# Fitting a nanobody to a helical face of an integrase

How does a small protein grip a surface that is partly oily and partly charged? The target here is an integrase from Pseudomonadota, possibly just one domain of it. At this site, helices and neighbouring strands present hydrophobic side chains right beside lysine, glutamate and glutamine. A binder has to cover the nonpolar patches while leaving the polar groups with water or a partner.

Target sequence: MPENLLTDPKVRSAKPTDRDWKLSDGGGLFLLVKHTGGKLWRWKYRLQGKENLFAIGGFPQVSLAEARAVREKARALVKQGIHPAHERQQVKQRNLEALKERKRARKARSPR

Starting nanobody: EVQLVESGGGLVQAGGSLRLSCVASGITIDNRFLAWYRQPPGNERDWVATIFRSVKLHADSVKGRFTVSRDNAKNTLYLQMNSLEPEDTATYYCWDFESKIWGQGTLVTVSS

Folding the sequences together gives this model.
């Protein structure tokens, strides 16, 4: 449960390696350090029993302080049952419903 | 009482630009998650963009063409829409995540 584990120097000095790696700030917030050199803030949260990732944005355009502010506000929304970033969830849900409909139609035509 | 009032919609030809405004009252937009959604005729509301402080998120379908922004002094949220396509035709709404208040909407029609 500890939070605020990172410091600005630690974030700035993080270097890419031969694979992607993460620096955790706690509370689901981490910096993804891409092997290609990008540093991306992500916030992992659970809603309705499912894990989700909130893609906050890249360092340094989004500072550590701003990423933490996002975590704080987004956590309050999630406690109210609200997804703070709904883009991918809506497309995914529509695709799942379309798949379910195709399966039901195929099953209805085939002998059991 | 929280109120959100959208304006700036209208008829525009494909390839054109519009800037939508959403004036807020009863809240200060400075430290809040705010979003633009749109509802195409006969369809559900789709997420367009979210802003919190300096963090801006855009749906893939509008990325590079639309930009969300705000002016804290005017307590106003903006959506700059460039390179408009007929598929962007919709009623555009602003949304405050915390209060769960929608604006009344502003209609954008993009003709070919």

Residues are numbered sequentially along each chain, not by an antibody scheme. All structures here are computed, so every effect on binding is a prediction rather than a measurement.

In the starting model, the binder's F33 in CDR1 lies against target F54, K73, A74 and L77. From CDR2, F52 covers target A69, V70 and K73, while CDR3 brings F97 to target L77 and P84, and E98 to target K73. In each round, a script mutates the best design so far, called the parent.

## Round 1: D30S/A59R

Q: What happens when CDR1 loses an acid and CDR2 gains an arginine?

A: D30S/A59R is predicted to be beneficial. Neither position touches the target steadily before or after, so direct contacts do not explain the gain. The binder becomes more positive and its pose shifts, but neither mutation can be credited alone. This variant becomes the parent.

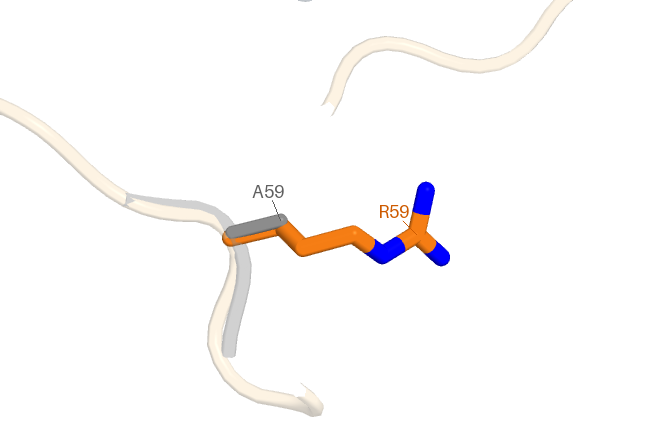
A59R, with the old binder overlaid on the new pose and no target residue near enough to draw; close-ups show old side chains in gray, new ones in orange and target residues in blue. Dashes in these pictures mark polar contacts in a single prediction; the discussion ignores those that don't recur across predictions.

## Round 2: N31W/F52I

Q: How does the binder take to a bulkier CDR1 residue and a branched one in CDR2?

A: N31W/F52I is predicted to be strongly deleterious. In the parent, N31 only grazes target K73, while F52 spreads over target A69, V70 and K73. The variant has no reliable pose. Isoleucine may cover that helix less well than a flat ring, though the tryptophan could also intrude. The parent stays.

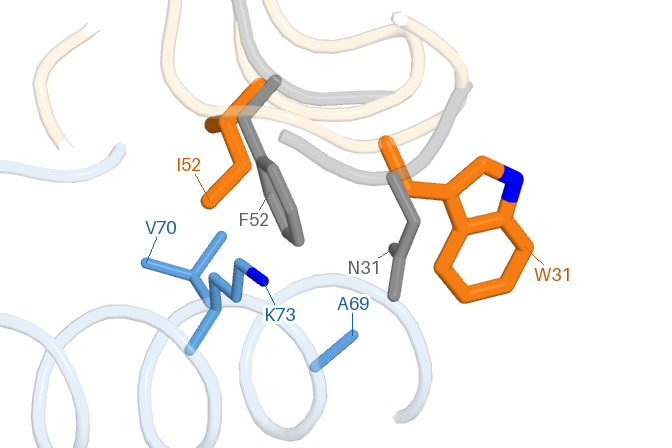
N31W/F52I overlaid on the parent's pose, beside target A69, V70 and K73.

## Round 3: F33L/W95T

Q: What comes of replacing two aromatics, in CDR1 and CDR3, with smaller residues?

A: The prediction for F33L/W95T is strongly deleterious, and the complex no longer settles into a convincing arrangement. Leucine keeps F33's hydrophobicity but may not fill the space among target F54, K73, A74 and L77. W95 has no steady target contact in the parent, although it could support the binder's own structure.

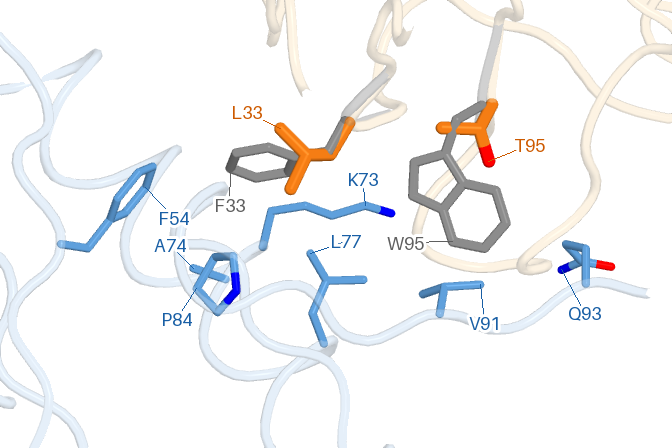
F33L/W95T on the parent's pose, with target F54, K73, A74, L77 and Q93.

## Round 4: F33L/T50S

Q: What if the same leucine comes with a small trim in CDR2?

A: F33L/T50S is also predicted to be strongly deleterious, leaving the docking uncertain. The binder's T50 merely brushes target H86, and serine removes just a methyl group. That makes the lost F33 ring the likelier cause, without isolating it.

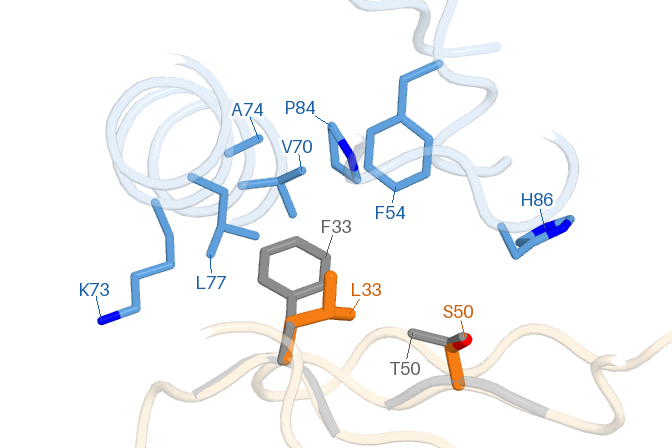
F33L/T50S on the parent's pose, near target F54, K73, L77 and H86.

## Round 5: F33P/S54R

Q: What do a proline in CDR1 and an arginine in CDR2 do?

A: A strongly deleterious effect is predicted for F33P/S54R, with no dependable placement on the target. Proline constrains the backbone and lacks the reach of F33 toward target F54 and L77. Meanwhile, the binder's S54, which hydrogen bonds to target E66 in the parent, gives way to a much longer side chain.

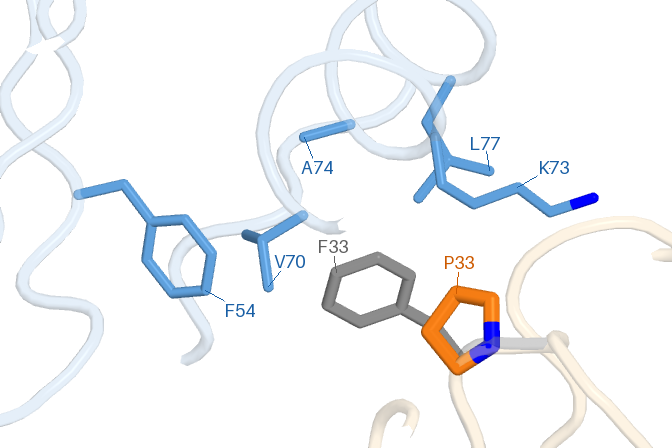
F33P on the parent's pose, among target F54, V70, K73, A74 and L77.

## Round 6: F33D/L57W

Q: How does an acid at position 33 fare alongside a tryptophan in CDR2?

A: F33D/L57W comes out as strongly deleterious in the prediction, and its orientation is unresolved. Aspartate might seem a partner for target K73, but it would sit among nonpolar groups, where shedding water is costly. Tryptophan could also crowd target F54, which the binder's L57 normally leans on.

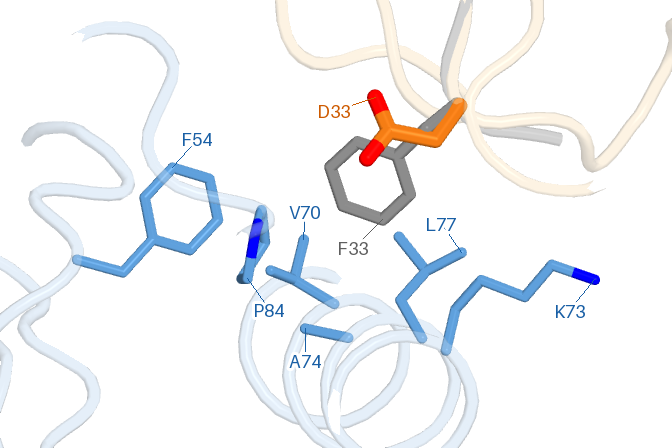
F33D on the parent's pose, facing target F54, K73, A74 and L77.

## Round 7: F52V/I101L

Q: What follows from a valine in CDR2 and a leucine in CDR3?

A: F52V/I101L is predicted to be strongly deleterious, and no trustworthy pose emerges. The binder's I101 has no regular contact with the target, and leucine is its isomer. Suspicion therefore falls on valine, which is probably too short to span target A69, V70 and K73 as F52 does.

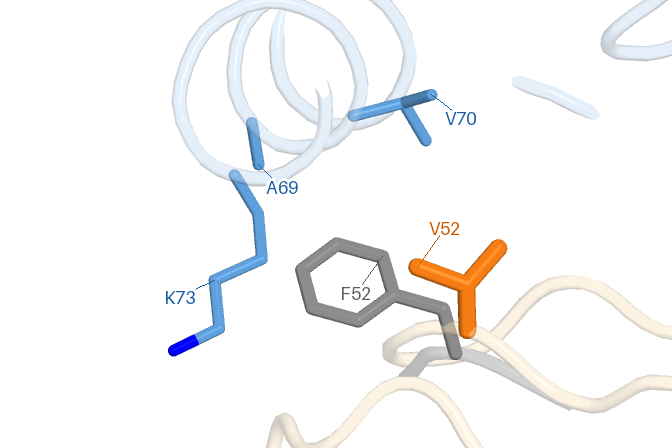
F52V on the parent's pose, next to target A69, V70 and K73.

## Round 8: F33M/R53D

Q: How do a flexible side chain in CDR1 and a charge reversal in CDR2 combine?

A: The pair F33M/R53D is predicted to be strongly deleterious, with no clear binding mode. The parent's R53 rests on target E66 and A69 and forms a salt bridge with E66, so aspartate would turn attraction into repulsion. Methionine is hydrophobic but lacks the rigid face of F33. Either change could be responsible.

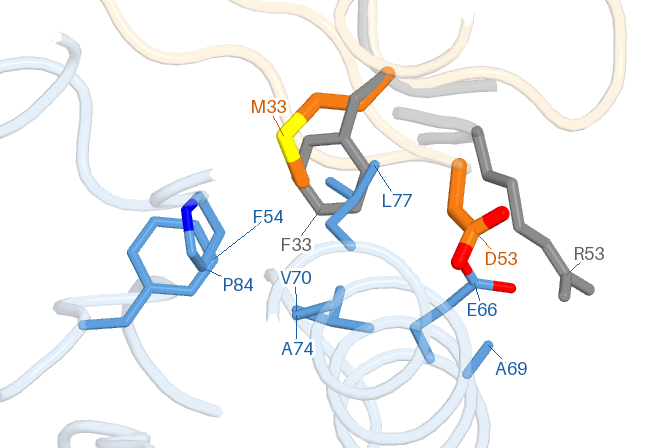
F33M/R53D on the parent's pose, with target F54, E66, A69 and L77.

## Round 9: F33L/S54R

Q: What happens when leucine 33 is paired with arginine 54?

A: Modelling predicts F33L/S54R to be strongly deleterious. Arginine could in principle replace the serine's hydrogen bond to target E66 with a salt bridge, but the variant finds no reliable pose in which to check. Leucine in the hydrophobic patch has now fared poorly with three different companions.

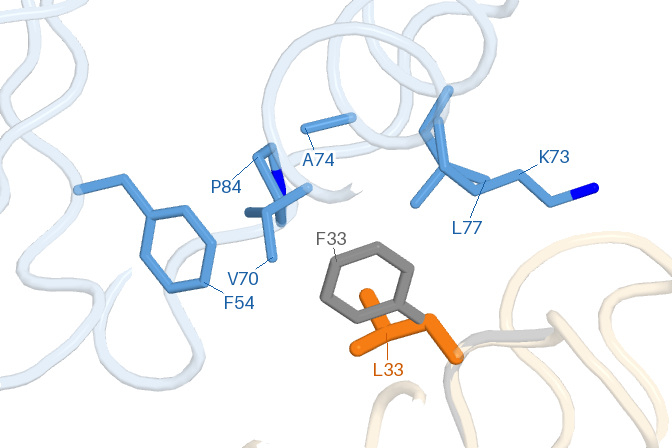
F33L on the parent's pose, surrounded by target F54, K73, A74 and L77.

## Round 10: F33L/R53Y

Q: What if a ring leaves CDR1 and another appears in CDR2?

A: F33L/R53Y is predicted to be strongly deleterious, and its position on the target is uncertain. Tyrosine cannot reproduce R53's charge pairing with target E66. It also sits by a different stretch of the helix, so it is unlikely to cover target L77 in place of F33.

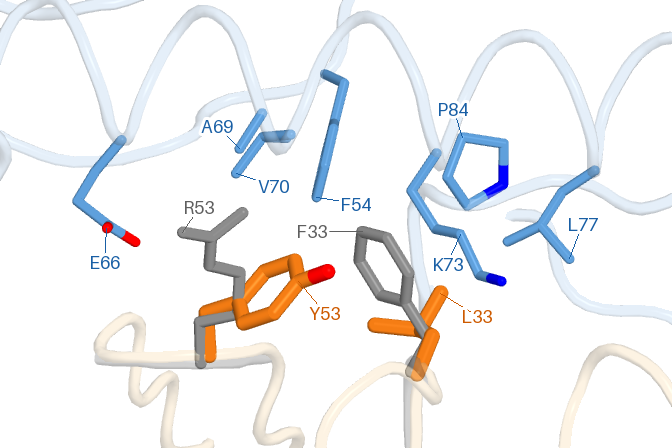
F33L/R53Y on the parent's pose, alongside target F54, E66, A69 and L77.

## Round 11: F97L/E98Q

Q: How does CDR3 respond to losing a ring and a charge?

A: For F97L/E98Q, the predicted effect is strongly deleterious, with no credible complex. In the parent, F97 lies against target L77 and E98 forms a salt bridge with target K73. Leucine offers less surface, and glutamine keeps glutamate's shape without its charge. The two effects cannot be separated here.

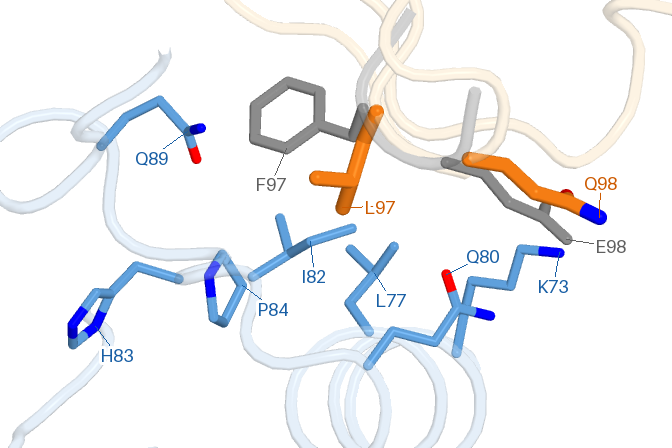
F97L/E98Q on the parent's pose, near target K73, L77, I82 and P84.

## Round 12: S54R/I101V

Q: What does arginine 54 do when accompanied by a shorter residue in CDR3?

A: S54R/I101V is predicted to be deleterious, though less so than the earlier setbacks. In place of the serine's hydrogen bond, R54 forms a salt bridge with target E66 and a hydrogen bond to the backbone of target Q61. The binder's F97 also reaches target I82. However, R53 loses both its packing and its salt bridge with E66, suggesting that the two arginines compete for one acid. Position 101 stays off the interface, but an indirect effect is possible. The parent is kept.

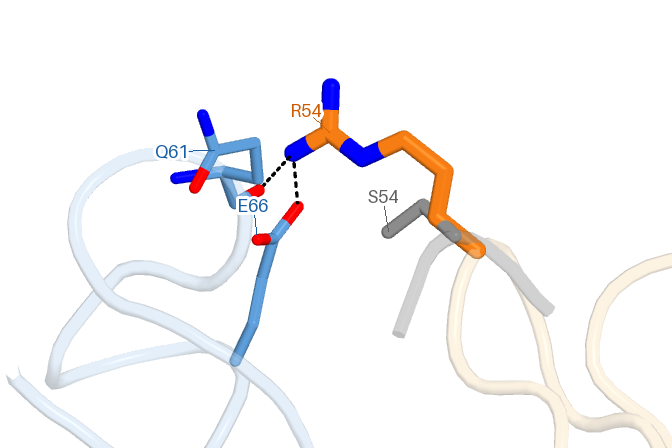
S54R beside target Q61 and E66.

## Round 13: F33I/W95I

Q: How do isoleucines serve in place of aromatics in CDR1 and CDR3?

A: F33I/W95I is predicted to be strongly deleterious and yields no dependable pose. Isoleucine branches close to the backbone, so it probably fits the patch around target A74 and L77 differently from F33. As in round 3, removing W95 adds an effect that target contacts cannot account for.

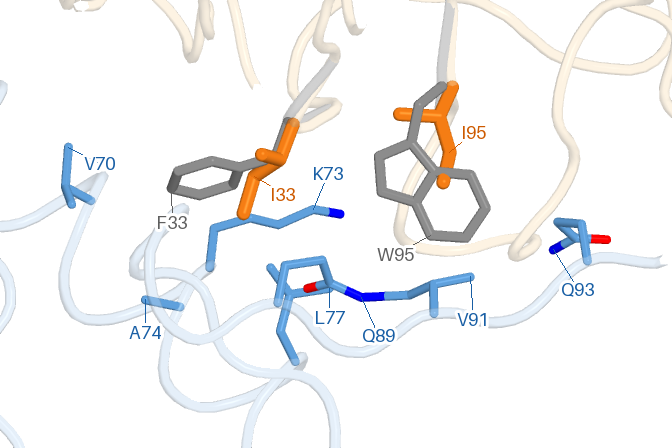
F33I/W95I on the parent's pose, with target K73, A74, L77, Q89 and Q93.

## Round 14: F33I/L57I

Q: What if isoleucine 33 comes with an isomer swap in CDR2?

A: Once more the prediction is strongly deleterious: F33I/L57I has no well-defined docking. The binder's F33 and L57 both touch target F54, so reshaping them together may loosen the fit around that ring, even though both positions remain hydrophobic.

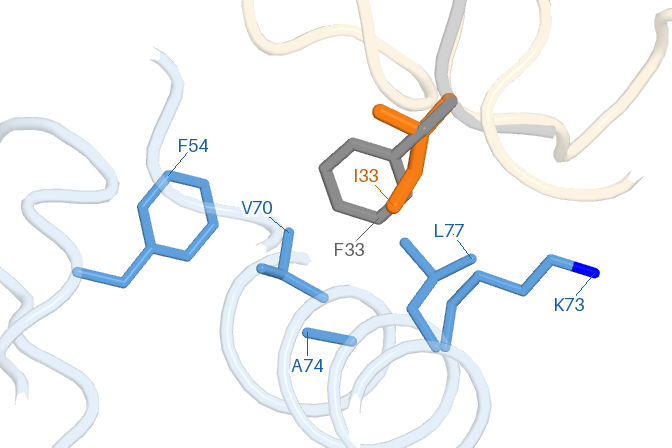
F33I on the parent's pose, close to target F54, K73, A74 and L77.

## Round 15: F52Q/F97G

Q: What results from exchanging two phenylalanines for glutamine and glycine?

A: F52Q/F97G is predicted to be strongly deleterious, leaving the pose in doubt. Glutamine would put a polar amide where F52 covers target A69 and V70. Glycine removes the side chain that meets target L77 and may make CDR3 floppier.

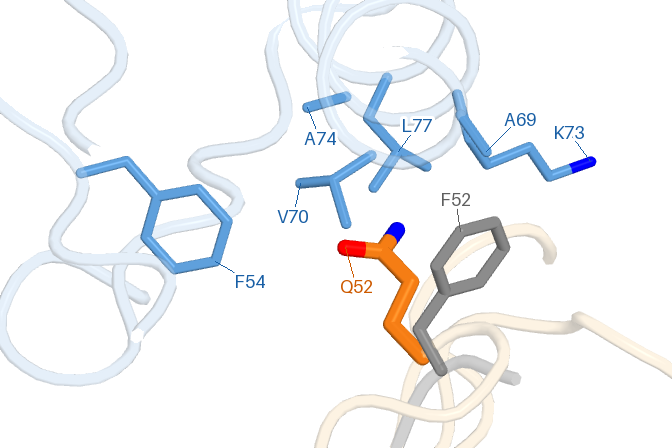
F52Q on the parent's pose, opposite target A69, V70 and K73.

## Round 16: F33W/K100V

Q: How does a larger ring in CDR1 pair with a valine in CDR3?

A: The computed effect of F33W/K100V is strongly deleterious, without a reliable binding mode. Tryptophan keeps the aromatic character of F33 but may be too large for its niche. Valine could also fall short of target I82, which the long side chain of K100 touches in the parent.

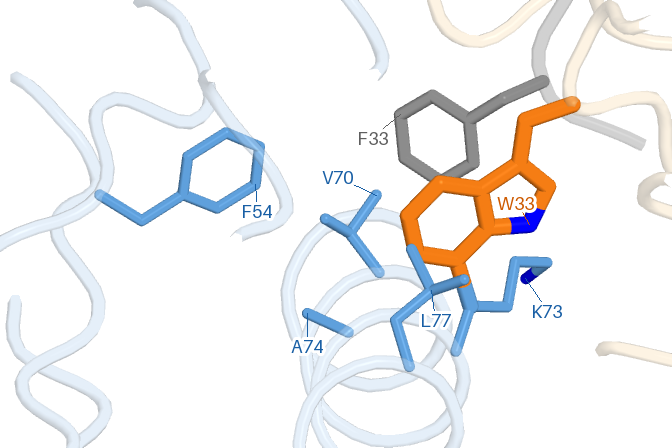
F33W with target F54, V70, K73, A74 and L77.

## Round 17: F52W/F97Y

Q: What happens when rings in CDR2 and CDR3 both grow?

A: F52W/F97Y is predicted to be strongly deleterious, and the model cannot place it with confidence. Tryptophan may be too broad for F52's seat on target A69, V70 and K73. Tyrosine adds a hydroxyl to the ring that meets target L77. This pair alone cannot tell us which matters.

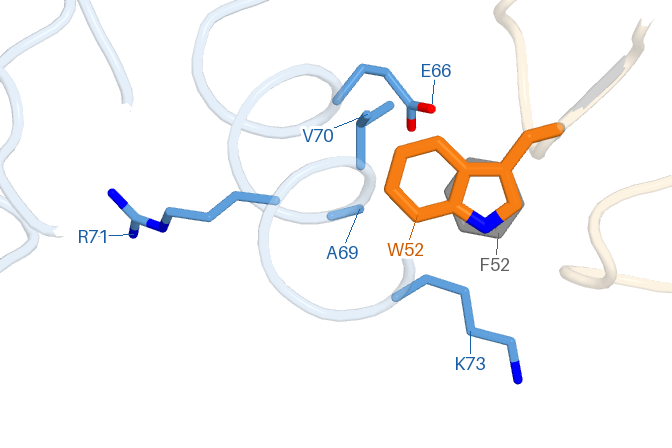
F52W on the parent's pose, by target E66, A69, V70 and K73.

## Round 18: H58R/F97Y

Q: What does tyrosine 97 do alongside an arginine in CDR2?

A: H58R/F97Y is predicted to be beneficial and becomes the parent. Y97 keeps the contact with target L77 and extends to target I82, while the binder's W95 now rests against target Q89. Position 58 makes no steady contact as either residue. Broader packing is a plausible explanation, but the arginine may contribute, and round 12 reached I82 without an overall gain. Since tyrosine is tolerated here, F52W becomes the main suspect in round 17.

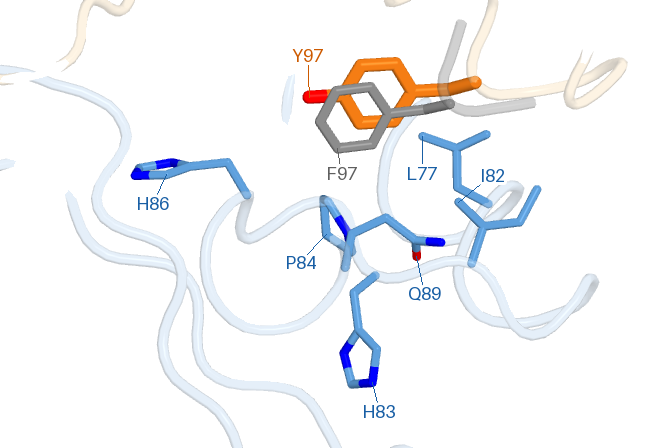
F97Y among target L77, I82, H83, P84, H86 and Q89.

## The resulting design

The best design carries D30S/H58R/A59R/F97Y. It is predicted to be far better than the start, with a confidently modelled interface.

Final nanobody: EVQLVESGGGLVQAGGSLRLSCVASGITISNRFLAWYRQPPGNERDWVATIFRSVKLRRDSVKGRFTVSRDNAKNTLYLQMNSLEPEDTATYYCWDYESKIWGQGTLVTVSS

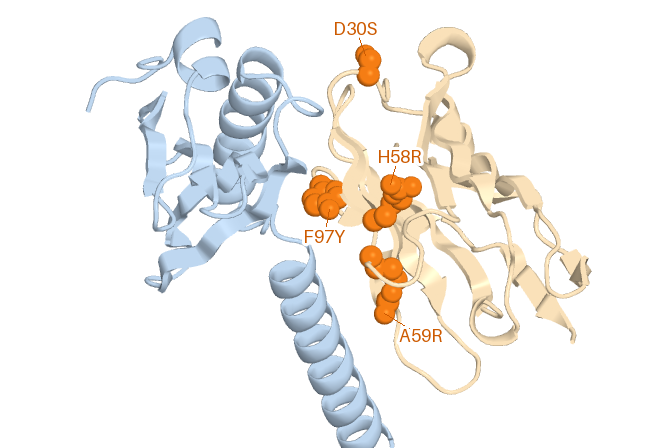
The whole final complex, with the target in pale blue, the binder in pale orange and side chains that differ from the start as orange spheres.

## What this target wants from a binder

The predictions favor phenylalanine at binder positions 33 and 52, covering target F54, A69, V70, A74, L77 and K73 between them. Every replacement tried, smaller or larger, fares badly, although always alongside a second mutation. Position 97 appears to suit an aromatic ring, with tyrosine reaching target L77 and I82. The binder's V55, L57 and K100 extend the packing to target V62, F54 and I82.

Around this core, the models favor matched polar partners: binder E98 for target K73, and binder R53 with a small hydrogen-bonding S54 for target E66. The framework takes part too. Its E44 and D46 pair with target R94, its Y37, D46 and W47 meet target Q90, and its W102 lies on target Q93, though none of these is mutated here.

The predictions argue against resizing the rings at 33 and 52, putting polar groups in their place, removing the paired charges or crowding a second arginine onto target E66. They leave room for change at positions 30, 58 and 59, where the favored designs gain positive net charge without touching the target directly.